Biochemist: Which surface does this 92-residue minibinder cover on its target, the putative Se/S carrier protein-like domain-containing protein from Bacillota?

Target: MQKIQHYVLFPNHDNGMRLYKELKNLGVRATIAPTPRAASKCCGISLLVEEKDLDVIRECIAEHEIEILEIVEIERDINPNRDKYC

Starting binder: SLLKQAYLKEFRKELAEILIIRKEFKRRIAKVKDPEKKDILKKLFKALIEASNEFGRDINEVANGRGDIADLFGELKGIQNTMAYIRKLFAQ

Predicted starting complex, target first:
Amino acid sequence: MQKIQHYVLFPNHDNGMRLYKELKNLGVRATIAPTPRAASKCCGISLLVEEKDLDVIRECIAEHEIEILEIVEIERDINPNRDKYC
Amino acid sequence: SLLKQAYLKEFRKELAEILIIRKEFKRRIAKVKDPEKKDILKKLFKALIEASNEFGRDINEVANGRGDIADLFGELKGIQNTMAYIRKLFAQ
């Protein structure tokens, strides 16, 4: 249960999938998730990542010249039913 | 307002189309043979399901005076973009 979640936002799906593959190769956990509602001008998917990995993730983004919009913090878990599949 | 109700009716129509497309995608993903491609499609499909379920809930919230109708436009656009990307992967 996390109260602060970190999402990497992308201008398009191709950049998101590129980062996802690179993080998988590094053994860094990343979850393909919908773009959080508060984010605008996004492609519809984002990567949910863990705070402990942010430095490695930023290094990976820079090394592979992956385009991102930003990394946002989203507070969650006041009502877990709102965050689940129906 | 009448304008708000017209937008909500249109969003519900879009949601109904999205739900039909989800059924199509589930059937097509089940037939994918390449395990790497199938895994990526399953993860994108899970994100599509999460986004469209949230869209349905948010339509209802806006209809009940909670939430911002402007957010529904962005949610719909993101869902449409993700569906288009999944179709692109099917074609490869």
């Amino acid at each position: 249960m996390q109260k602060i979640q970190h999402y990497v936002l992308f201008p398009n799906h191709d950049n998101g999938m590129r980062l996802y593959k690179e993080l998988k190769n590094l053994g860094v956990r990343a979850t393909i998730a919908p773009t959080p509602r508060a984010a605008s001008k996004c492609c519809g998917i984002s990567l949910l990542v863990e705070e402990k990995d942010l430095d490695v993730i930023r290094e990976c983004i820079a090394e592979h010249e992956i385009e991102i919009l930003e990394i946002v913090e989203i507070e969650r878990d006041i009502n877990p039913n709102r965050d689940k599949y129906c | 307002s009448l304008l708000k109700q017209a937008y909500l009716k249109e969003f519900r129509k879009e949601l109904a189309e999205i739900l039909i497309i989800r059924k199509e995608f589930k059937r097509r993903i089940a037939k994918v043979k390449d395990p790497e491609k199938k895994d990526i499609l399953k993860k994108l499909f899970k994100a599509l399901i999460e986004a469209s379920n949230e869209f349905g809930r948010d339509i209802n919230e806006v209809a009940n005076g909670r939430g911002d109708i402007a957010d529904l436009f962005g949610e719909l656009k993101g869902i449409q973009n993700t569906m288009a990307y999944i179709r692109k992967l099917f074609a490869q």

Structural biologist: It covers a helical face bearing H13, D14, M17, Y20 and K24, the strand from I32 to P34, and nearby loops that include R37. The binder meets them with its second and third helices. All structures and binding effects here are computed, and would need experiments to confirm them.

Biochemist: What does G74T do in the binder's third helix?

Structural biologist: Predicted affinity is about the same. Glycine has no steady target contact, and threonine only grazes target K41. The starting design remains the incumbent, the best so far and the base for any new mutation.

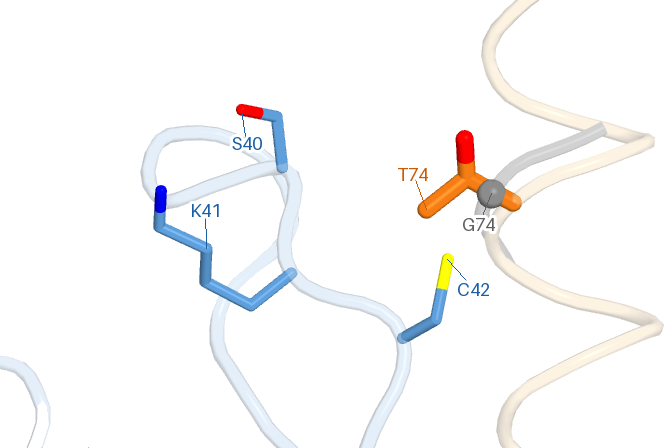
G74T near target S40, K41 and C42, with the old side chain gray, the new one orange and target residues blue. Throughout, dashed lines are the polar contacts of just the one model drawn; the description keeps to bonds found in a majority of the models.

Biochemist: And K43W/D71E?

Structural biologist: Predicted affinity falls sharply, so both are dropped. In helix 2, lysine lies against target Y20 and I32, whereas tryptophan keeps only I32, and binder I40 also loses Y20. In helix 3, E71 turns a glancing contact with target R37 into a salt bridge. Losing Y20 may outweigh that gain, but neither mutation is isolated.

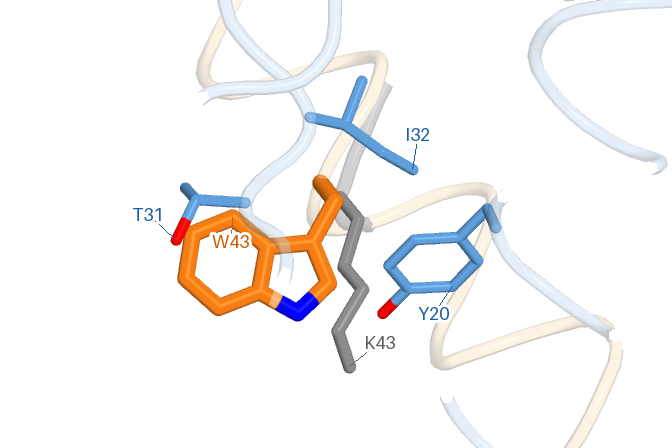
K43W with target Y20, T31 and I32.

Biochemist: What about A51G in helix 2?

Structural biologist: This candidate is predicted to bind better and becomes the incumbent. Alanine rests against target P34, while glycine just brushes it, and binder D71 gains a salt bridge to target R37. Removing the methyl may let the helix settle more comfortably beside the rigid proline.

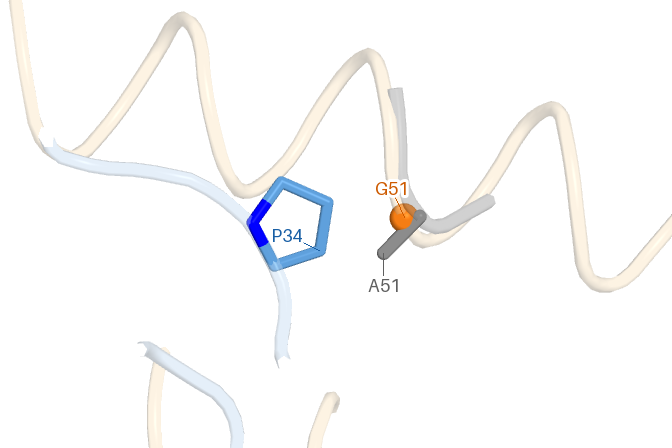
A51G beside target P34.

Biochemist: How does K46R, on the same helix, compare?

Structural biologist: Predicted affinity hardly moves, so lysine stays. It has no steady partner on the target, while arginine lies against the target's Y85 and hydrogen-bonds to it. The binder's D71 bridge is lost.

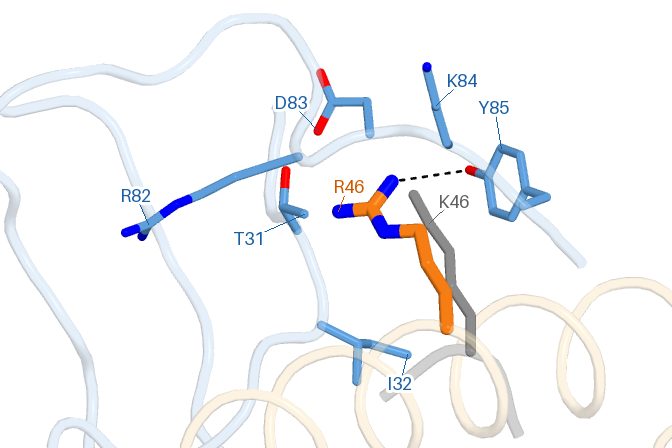
K46R with target T31, I32, R82, D83, K84 and Y85.

Biochemist: What happens with K43I/G78H?

Structural biologist: It is predicted to bind far worse and is discarded. Beforehand, binder K43 contacts target Y20 and I32, and G78 in helix 3 skims target C42, C43 and G44. Histidine might crowd that loop, but the candidate cannot be placed reliably, and either mutation could be responsible.

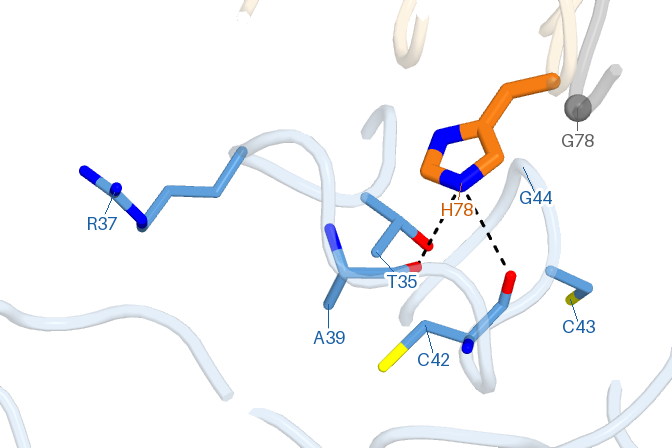
G78H with target T35, R37, A39, C42, C43 and G44.

Biochemist: And G51I?

Structural biologist: Predicted affinity is lower, so glycine stays. Isoleucine presses on target P34, and contacts appear elsewhere, including binder E54's salt bridge to target R37. However, binder A47 loses target I32 and A33, and binder K43 trades packing against target Y20 for a hydrogen bond. The bulk plausibly shifts the helix.

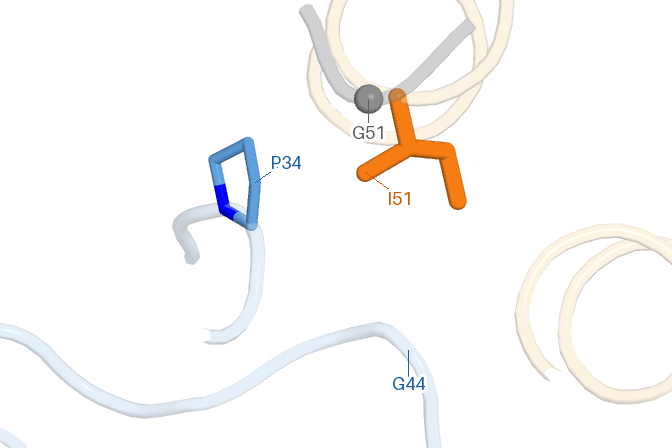
G51I with target P34 and G44.

Biochemist: What does A47S do in helix 2?

Structural biologist: It is expected to hurt and is not kept. Serine meets target I32 and A33 as alanine does, but its hydroxyl may suit that nonpolar patch poorly. Binder T82 gains a hydrogen bond to the target's G44 backbone, while binder D71 loses its bridge to target R37 and binder E75 no longer rests against that arginine.

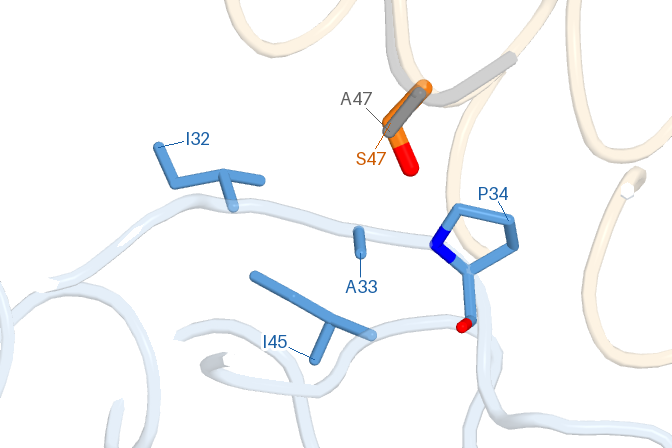
A47S with target I32, A33, P34 and I45.

Biochemist: How about E50R/K77Y?

Structural biologist: Predicted affinity falls, and the incumbent stands. Position 50 in helix 2 leans on target P34 either way, and tyrosine in helix 3 sits against target C42, which lysine only grazes. Salt bridges from binder D71 to target R37 and binder K88 to target D14 disappear. The two mutations' effects cannot be separated.

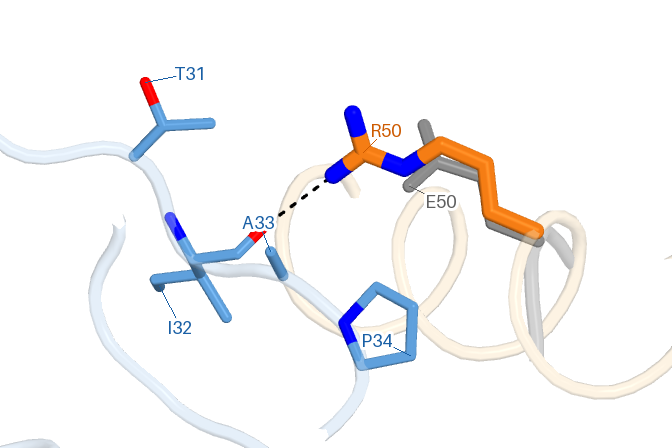
E50R with target T31, I32, A33 and P34.

Biochemist: And D68N, in a binder loop?

Structural biologist: Predicted affinity is essentially unchanged, so aspartate stays. Neither residue has a steady target contact, although the binder's D71 bridge is lost.

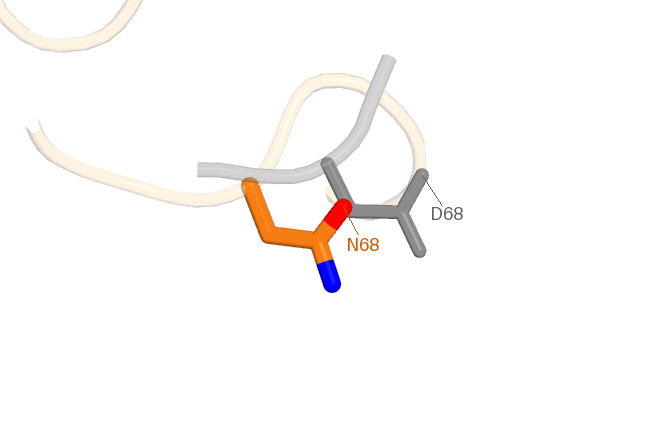
D68N, with no target residue close enough to draw.

Biochemist: How does I40L/A47I fare in helix 2?

Structural biologist: The pair is expected to hurt badly, and neither is kept. In the incumbent, binder I40 sits against target M17 and Y20, and binder A47 against target I32 and A33. The candidate has no dependable placement, so its contacts cannot explain the result. A branched side chain may be too bulky at 47, though the leucine could also contribute.

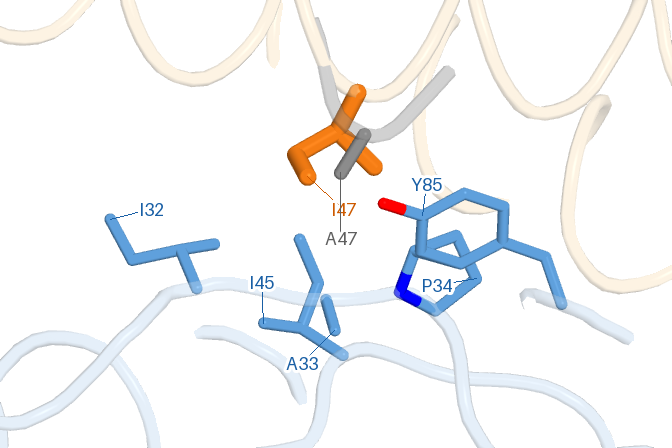
A47I with target I32, A33, P34, I45 and Y85.

Biochemist: What does K88N do in helix 3?

Structural biologist: The candidate is predicted to bind about as well, and lysine is retained. Asparagine gives up the salt bridge to target D14, and the binder's D71 bridge goes too, suggesting that neither is essential.

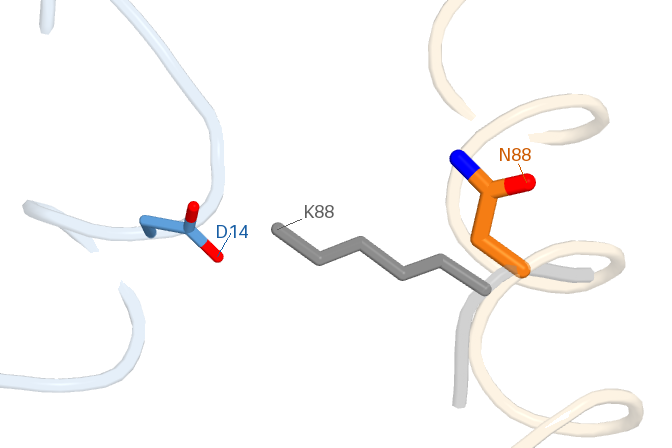
K88N with target D14.

Biochemist: What about A47M?

Structural biologist: Predicted affinity is much lower, so alanine stays. Methionine reaches target P34 and I45 as well as I32 and A33, but binder I40 loses target M17 and Y20. The longer side chain probably acts as a wedge, adding local contacts while lifting another part of the helix.

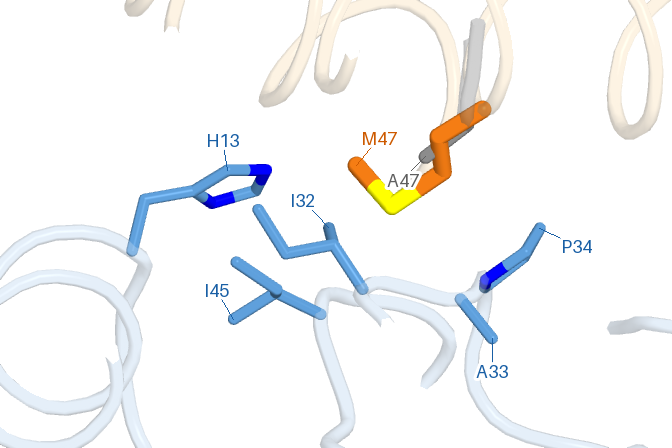
A47M with target H13, I32, A33, P34 and I45.

Biochemist: And E75K in helix 3?

Structural biologist: Predicted affinity rises, and E75K joins A51G in the incumbent. Glutamate lies against target R37 without forming a salt bridge, whereas lysine only brushes target T35. Binder D71 also loses its bridge to R37. These contacts don't explain the gain.

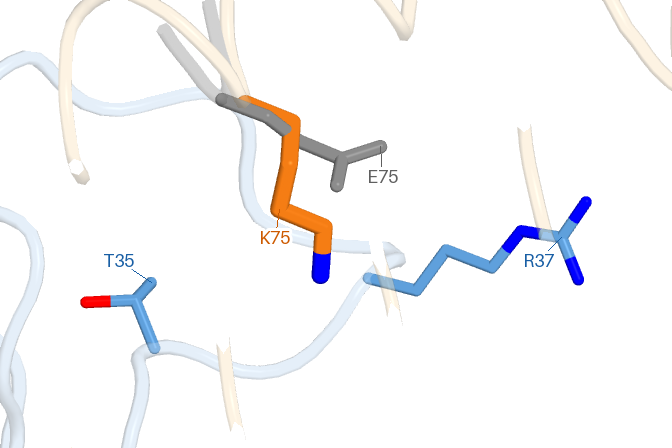
E75K with target T35 and R37.

Biochemist: What does E50L do?

Structural biologist: It leaves predicted affinity about level, so glutamate stays. Both side chains rest on target P34. Glutamate's methylene groups may already supply the nonpolar contact that leucine offers the proline ring.

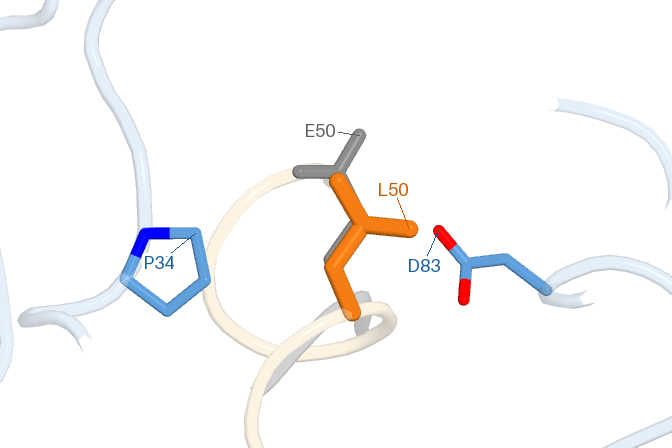
E50L with target P34 and D83.

Biochemist: How about Y7H/G74T?

Structural biologist: Predicted affinity is higher, and both enter the incumbent. Position 7, in helix 1, has no lasting target contact with either residue. Binder G74 skims target S40 and K41, while threonine settles against S40. Binder L44 gains contact with target M17, and binder N81 loses a hydrogen bond to the target's C42 backbone. The added packing may help, but G74T alone is neutral in the starting design, so the gain could come from Y7H, the changed background or the combination.

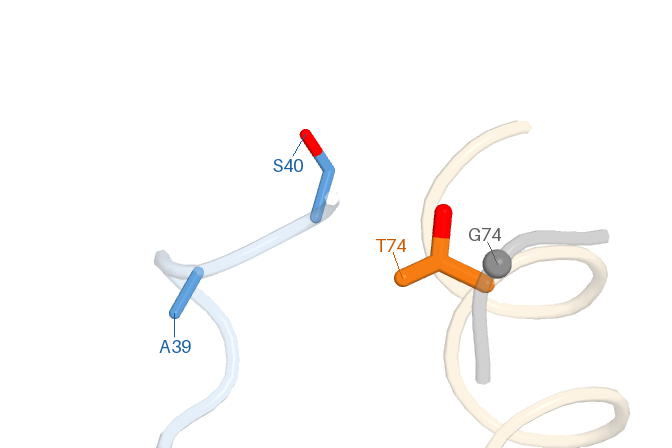
G74T with target A39 and S40.

Biochemist: And E50L on this incumbent?

Structural biologist: It is predicted to bind much the same and is not kept. Leucine again meets target P34 as glutamate does. Binder L44 loses target M17, and binder Y85 loses its hydrogen bond to target D14, with no clear net cost.

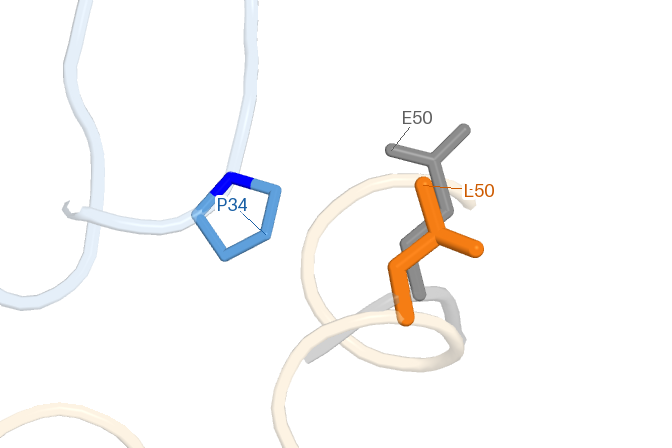
E50L beside target P34.

Biochemist: Which design comes out best overall?

Structural biologist: The one carrying Y7H/A51G/G74T/E75K. It is predicted to bind far better than the starting design, and its interface is modelled with confidence.

Final binder: SLLKQAHLKEFRKELAEILIIRKEFKRRIAKVKDPEKKDILKKLFKALIEGSNEFGRDINEVANGRGDIADLFTKLKGIQNTMAYIRKLFAQ

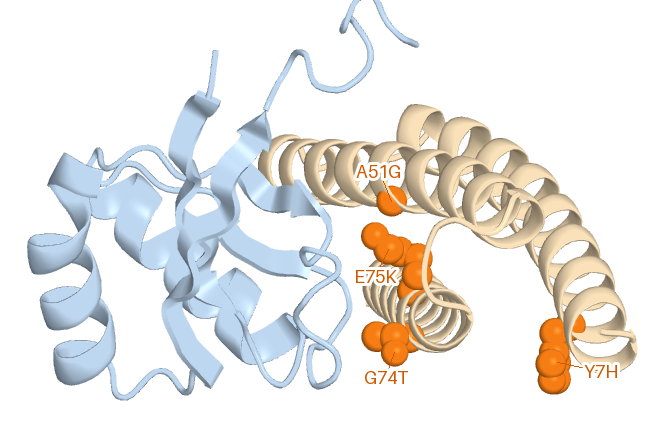
The final complex, with the target pale blue, the binder pale orange and the side chains that differ from the start as orange spheres.

Biochemist: So what does this target want from a binder?

Structural biologist: The predictions favor a second helix that lies close along the target. Binder I40 and L44 offer nonpolar side chains to target M17, I40 and the long side chain of K43 cover target Y20, and A47 meets target I32 and A33. Position 47 does best small and nonpolar, and position 51, beside target P34, does best as glycine. Position 50 accepts glutamate or leucine.

On helix 3, the favored design sets the aromatic ring of binder Y85 against target H13 and M17, with hydrogen bonds from that tyrosine to target D14 and from binder T82 to target H13. Neither position is varied, so their importance is inferred from contacts. Lysine is preferred to glutamate at 75, and threonine fits at 74 against target S40. Binder D39, D58 and K88 pair with the opposite charges of target K24, R37 and D14, respectively, though the last bridge looks dispensable.

The predictions argue against bulk at 47 or 51 and a hydroxyl at 47. Replacing K43 or enlarging G78 also looks risky, as does E50R/K77Y, although that evidence comes only from paired mutations. Above all, they disfavor gaining a local contact at the price of pulling helix 2 away from target M17, Y20 or I32.